# Substitutions in a minibinder against a TIGR03086 family protein

The target was a TIGR03086 family protein from Actinomycetes.

Target sequence: MSASARHHQIAGEFSRLVQATSDWNAATPVAQWRARDIVTHLLDWLPPVLHAWSNLDLPAENGDLAQRWSFRTEAVQQLLEDSNNADAVLSNGPFAGGTVGGVIDQIYTADIYQHTWDLAKSTGQNPQMDPDIARNMLSGMRQMEEALRSSGQYGPAIPTASTDPVEQLVAFIGRDPQWQSPPTEG

Starting binder: KKKKKDKYFYTDESFDEIFLFFSSKNPDKYERIKKIHEVFKKPGEKSKNEEDREIIFIGFVQVLIDLRKR

Backbone model:
Amino acid sequence: MSASARHHQIAGEFSRLVQATSDWNAATPVAQWRARDIVTHLLDWLPPVLHAWSNLDLPAENGDLAQRWSFRTEAVQQLLEDSNNADAVLSNGPFAGGTVGGVIDQIYTADIYQHTWDLAKSTGQNPQMDPDIARNMLSGMRQMEEALRSSGQYGPAIPTASTDPVEQLVAFIGRDPQWQSPPTEG
Amino acid sequence: KKKKKDKYFYTDESFDEIFLFFSSKNPDKYERIKKIHEVFKKPGEKSKNEEDREIIFIGFVQVLIDLRKR
Repeated sequence: MSASARHHQIAGEFSRLVQATSDWNAATPVAQWRARDIVTHLLDWLPPVLHAWSNLDLPAENGDLAQRWSFRTEAVQQLLEDSNNADAVLSNGPFAGGTVGGVIDQIYTADIYQHTWDLAKSTGQNPQMDPDIARNMLSGMRQMEEALRSSGQYGPAIPTASTDPVEQLVAFIGRDPQWQSPPTEG
Repeated sequence: KKKKKDKYFYTDESFDEIFLFFSSKNPDKYERIKKIHEVFKKPGEKSKNEEDREIIFIGFVQVLIDLRKR
């Protein structure tokens, strides 16, 4: 599967959750984050990284959060579908020798995948997440578990009997697979 | 021998370049970024093969990307 096909599938599912979200103040499995913070995180980090490493600039997004996400997702999809951009070899920065499409695929699309679970749990939705992607991420994370725990970014793994690879992944990174958004009224 | 592309992604220099990129952009988080750099660089150096080193390197970048959430 190509980088453009992966982004189409993964960002498409995240977009479905965005379109169905009505409470952007909902708590999330990411401590101190509201549902809006998941989306603004994804919107905010990619443009300066893409500019610095490739000199490509994404168009500005205007409107409400869902409109901004939709415009960004289409811009990234078009970038990945244009071989002149996606196959451009990076000559500078930490990913020099790789391609623009490869960096987006390995970092950005993967970040969308992980945060799909966070947004879905925050907003009471059921995400469609490819179990093979979850298995591959978990396999990689196990190889660096000591570093992950020592980084201060991940608490201890939560024990789970689940056979669902997505639940195994989120439990490994310290999220409760049974996490539920707190009620908004006391 | 080793391809230019593979060496670039998997070397000690690659980890140091990521550290410099994120620490220069996030001076308020320098000590956290320095700690993350330290804990990922050692296992990256000891990885069994280039595929394992790539996995650890990508994980290092992903942790730093998520760090900006705070």

All structures were computer models, and effects on binding were predicted from them rather than measured.

1. The first variant made F9I, D52E and R70L in the starting binder. F9 had no stable target contact, D52 grazed target Q143, and R70 grazed target Q32 and W33. The variant was predicted to bind more weakly, leaving the starting design as the current lead. I9 and E52 behaved like their predecessors, while L70 brushed target Q153. These marginal contacts did not explain the loss.

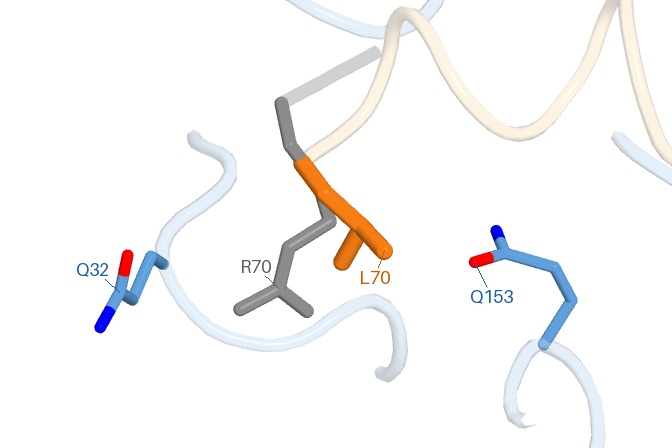
R70L is shown with the old side chain in gray, the new one in orange, and target Q32 and Q153 in blue. These views use one predicted model apiece and draw its polar contacts as dashes; a bond that most other predictions lack is treated as absent in the text.

2. E17Y and I36V changed a helix 1 glutamate resting on target P94 and a helix 2 isoleucine against target Q153. The pair was predicted to weaken binding greatly and was dropped. Y17 reached target W53, G93 and P94, but V36 only skimmed target S151 and Q153, and binder R32 lost its hydrogen bond to Q153. Looser packing there may have outweighed the tyrosine's gains.

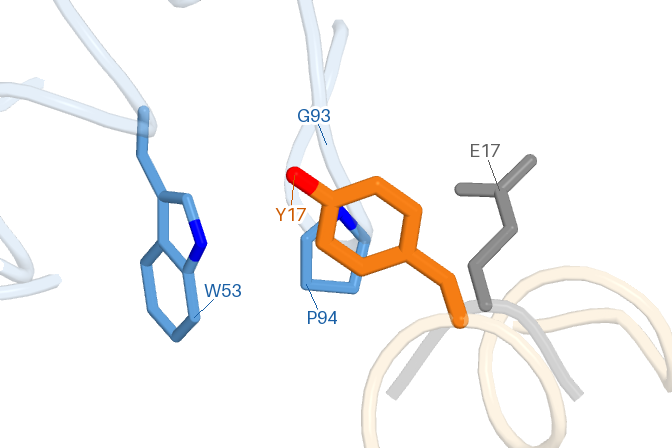
E17Y is shown with target W53, G93 and P94.

3. I36F, G59Y and R70N came next. I36 lay against target Q153, G59 in helix 3 just reached target M144, and terminal R70 grazed target Q32 and W33. This variant was expected to be a much weaker binder and was set aside. F36 moved to target S151, and N70 brushed Q32. Y59 met target G140, M141 and M144 and hydrogen-bonded to the M137 backbone. Binder V39 and I55 both lost contacts, suggesting that the added bulk displaced neighbors.

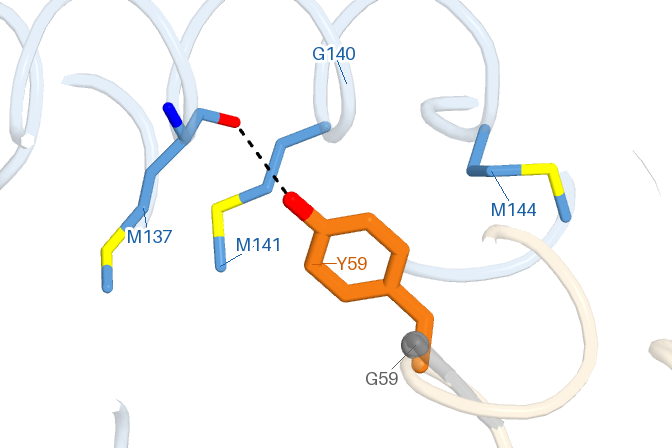
G59Y is shown with target M137, G140, M141 and M144.

4. F9H altered a loop residue with no steady partner, and I65F a helix 3 residue lying on target W45. Together they were predicted to be severely damaging, and neither was kept. The model could not place this binder reliably, so its contacts were unknown. Crowding by the larger ring near W45 was one possible cause.

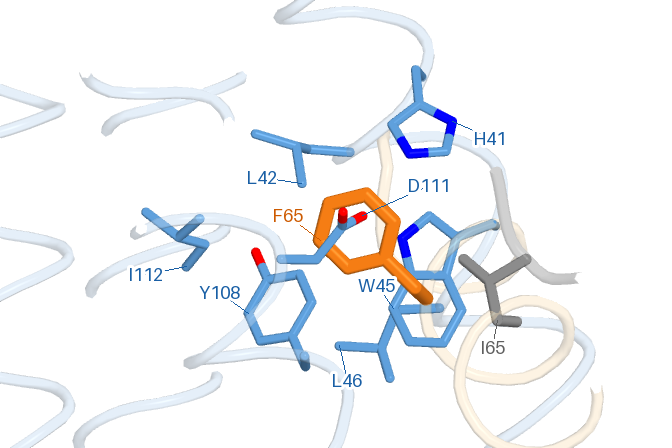
I65F, overlaid on the earlier design's pose, is shown with target residues including H41, W45, Y108 and D111.

5. E54N, I65L and D66K all fell in helix 3. E54 hydrogen-bonded to target Q106, I65 touched target W45, and D66 sat near the similarly charged target D111. The variant was predicted to bind more weakly and was discarded. N54 and L65 preserved their contacts, while K66 formed a salt bridge with D111 and a hydrogen bond to target Q114. Binder R32 lost its bond to target Q153 and binder V39 left target S151, perhaps offsetting the better charge match.

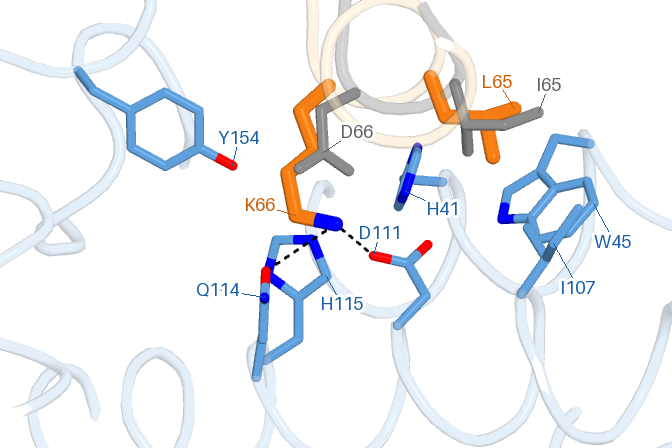
D66K and I65L are shown with target residues including W45, D111 and Q114.

6. Y8E, E17K and K69A were combined. Y8 touched target A96 and E17 target P94, while K69 lay along target W33, H41 and H115, hydrogen-bonding to the last. Binding was predicted to weaken sharply, so the current lead stood. E8 and K17 had no lasting contacts, and A69 retained only W33 and H41. Lost packing at any of these sites could have contributed.

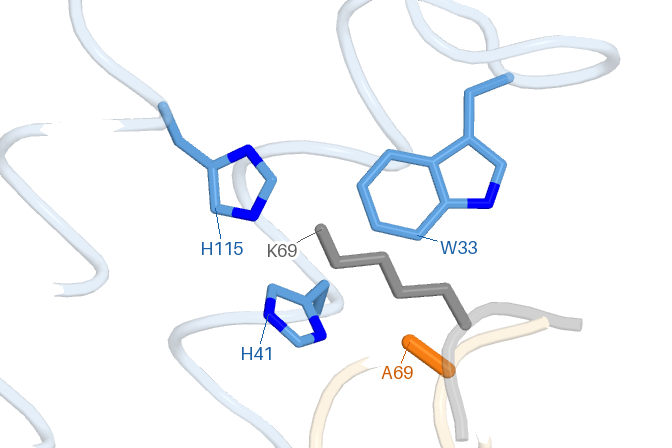
K69A is shown with target W33, H41 and H115.

7. S14N, P43Q and R70N replaced residues with only glancing contacts: S14 with target P94, P43 with target A147, and R70 with target Q32 and W33. The variant was predicted to bind more tightly and became the current lead. N14 rested on P94 and hydrogen-bonded to its backbone. Q43 did likewise with A147 and also touched target M144, while N70 had no steady partner. The amides at 14 and 43 probably helped by reaching exposed backbone, and removing proline may have steadied helix 2, though no substitution was tested alone.

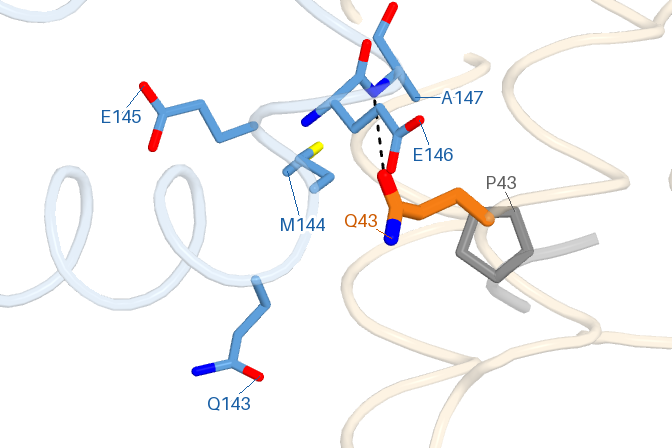
P43Q is shown with target Q143 through A147.

8. I56K, L67F and R68P were made in the new lead. I56 grazed target Q143 and M144, and L67 leaned on target Q153. R68 touched target V30 and hydrogen-bonded to the Q153 backbone. The set was predicted to be highly damaging and was dropped. K56 remained peripheral, while F67 and P68 only brushed Q153. Proline cannot donate a hydrogen bond and restricts the backbone, so it may have disrupted the binder's tail.

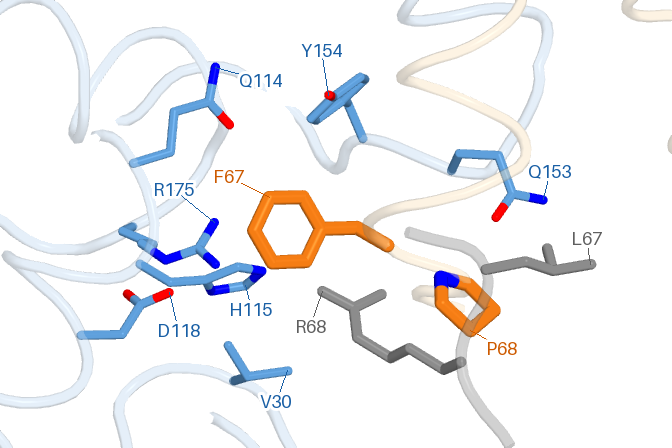
R68P and L67F are shown with target residues including V30, Q153 and R175.

9. The next variant carried F9Y, V39W and R68Q. In the current lead, F9 touched target F95 and G98, V39 target A147 and S150, and R68 target V30 and Q153. It was expected to be a far weaker binder and was not retained. Y9 kept its contacts, but W39 lost A147 and Q68 merely grazed target W45. Binder D66 also lost hydrogen bonds to target H41 and H115. An oversized tryptophan or a loosened tail could have been responsible.

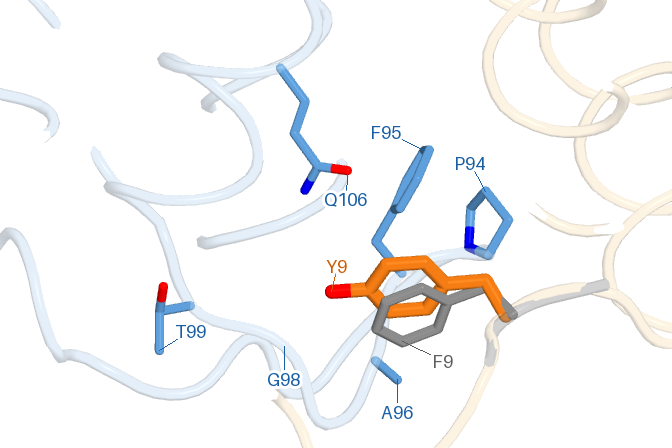
F9Y is shown with target residues including F95 and G98.

10. V39M and V61F enlarged two valines, the first against target A147 and S150, the second against target F95 and I107. They were predicted to be tolerated, with binding about unchanged, and were not adopted. Both kept their partners, and F61 added target W45, V49 and W53. Losses elsewhere, including binder Q62's hydrogen bond to the target Q106 backbone, may have cancelled the extra hydrophobic packing.

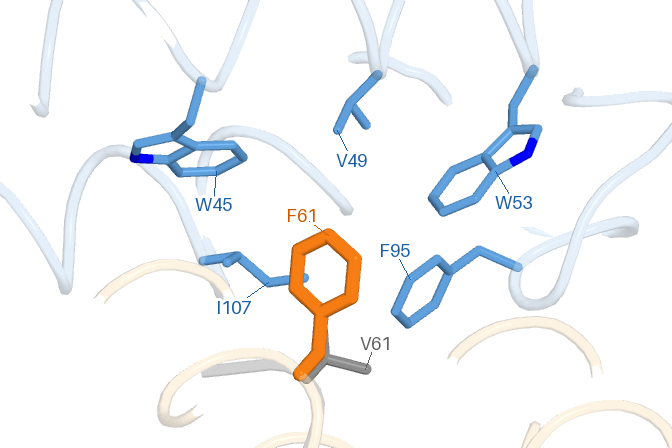
V61F is shown with target W45, V49, W53, F95 and I107.

11. V39L again changed the residue facing target A147 and S150, while F57M replaced a helix 3 ring against target F95. The variant was predicted to bind about as tightly as the current lead, which stayed. L39 held the same contacts, and M57 touched target P94 as well as F95. Both sites apparently accepted another hydrophobic side chain of moderate size.

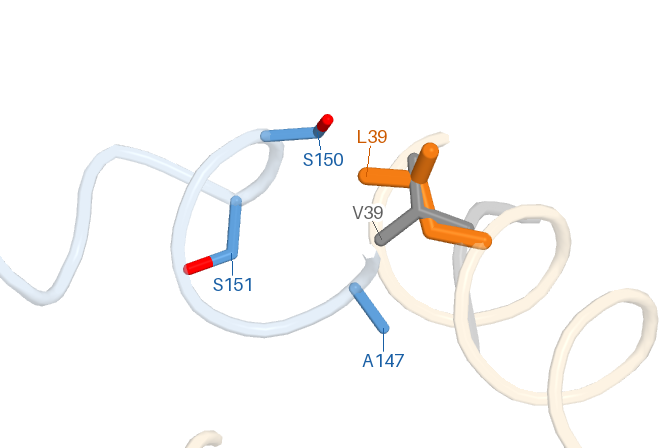
V39L is shown with target A147, S150 and S151.

12. E17L and Q43Y replaced two polar residues. E17 touched target G93 and P94 and Q43 touched target M144 and A147, with hydrogen bonds to the G93 and A147 backbones respectively. The pair was predicted to weaken binding and was left out. L17 kept only P94, while Y43 retained its packing and hydrogen-bonded to target E146 instead. Losing the backbone bonds was a plausible cause.

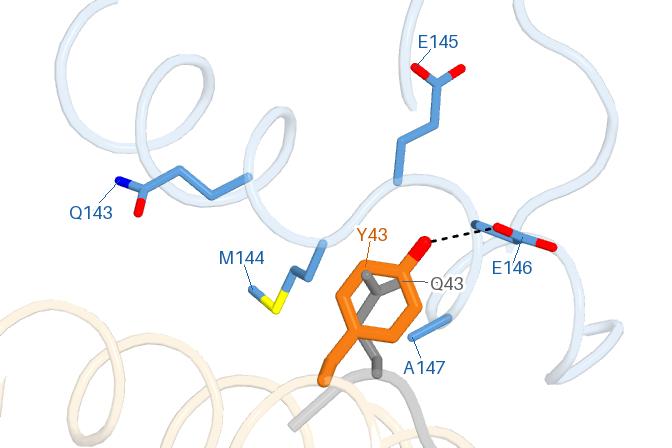
Q43Y is shown with target Q143 through A147.

13. K2L changed a loop residue with no stable target contact, and I18A shortened a helix 1 residue touching target W53 and P94. The variant was expected to be a stronger binder and became the current lead. L2 stayed unengaged, and A18 kept only P94. Binder F22 now reached W53 and binder F57 reached P94, suggesting that alanine let these rings settle closer, although a contribution from K2L could not be excluded.

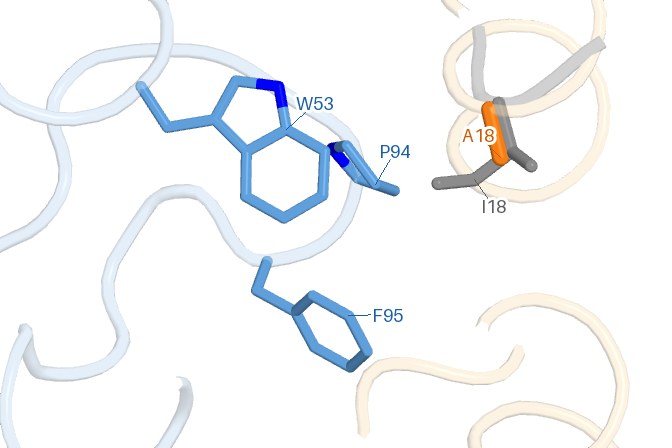
I18A is shown with target W53, P94 and F95.

14. N14D, V39M and L67Y followed. N14 hydrogen-bonded to the target P94 backbone, V39 touched target A147 and S150, and L67 touched target Q153. The variant was predicted to bind much more weakly and was rejected. M39 added target E146 and Y67 kept Q153, but D14 disengaged, the binder shifted, and its F9 left the target loop. Since V39M had been tolerated alongside V61F, N14D was a likelier cause: aspartate cannot donate asparagine's side-chain hydrogen bond. L67Y may also have mattered.

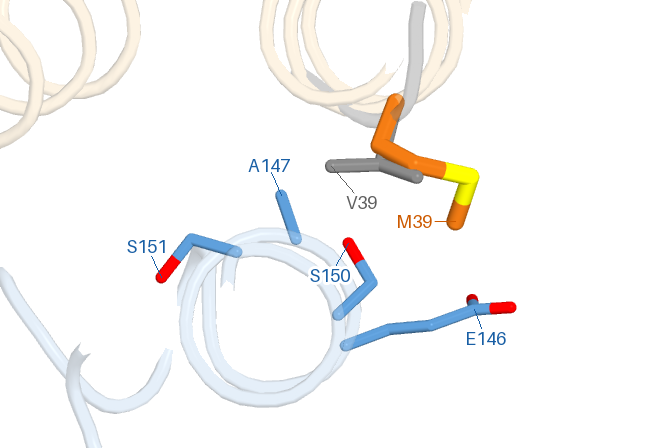
V39M is shown with target E146, A147, S150 and S151.

15. K7I and F57Q replaced a loop lysine skimming target A96 and G97 and the ring covering target P94 and F95. They were predicted to weaken binding greatly and were not kept. I7 grazed F95, while Q57 touched F95 and hydrogen-bonded to the P94 backbone. Binder F9 lost target F95, G97 and G98. The new bond probably could not replace hydrophobic cover on this loop.

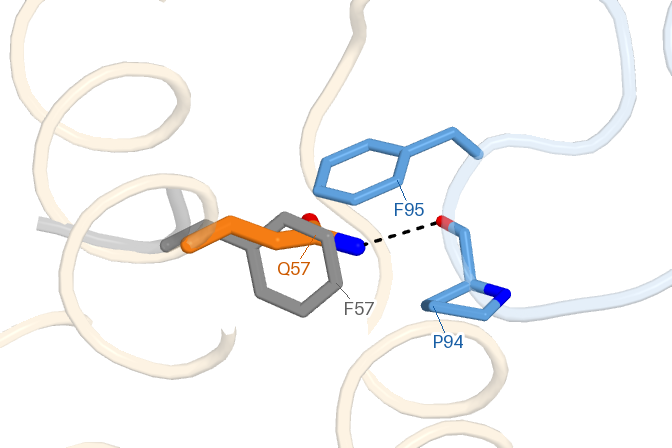
F57Q is shown with target P94 and F95.

The best design was variant 13, carrying K2L, S14N, I18A, P43Q and R70N. It was predicted to bind far more tightly than the start, with a confidently modelled interface.

Final binder: KLKKKDKYFYTDENFDEAFLFFSSKNPDKYERIKKIHEVFKKQGEKSKNEEDREIIFIGFVQVLIDLRKN

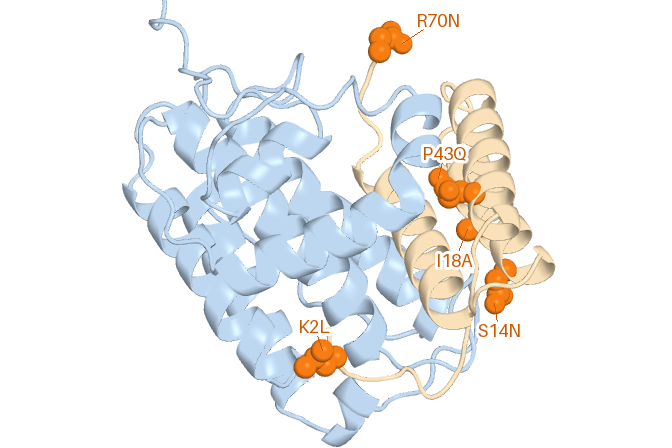
The final complex is shown with the target in pale blue, the binder in pale orange, and side chains that differ from the start as orange spheres.

The predictions favored hydrophobic cover on the target's G93–G98 loop, supplied by binder F9 and by phenylalanine or methionine at 57, alongside polar N14 and E17. A small residue at binder position 18 appeared to help F22 join F21 against target W53. Along target M144–S151, the favored binder offered I36, a medium-sized hydrophobic residue at 39, F40 and a backbone-bonding Q43. Binder I58, V61 and I65 covered target F95, I107 and W45, while binder D66 bonded to target H41 and H115, and binder L67 and R68 held the tail against the target.

The predictions disfavored variants with aromatic bulk at binder positions 36, 39, 59, 65 or 67, aspartate at 14, glutamine at 57, or replacements of E17 or R68, though each came with other substitutions. Overall, they favored amides that reached the target's backbone and hydrophobic side chains that fitted without displacing their neighbors.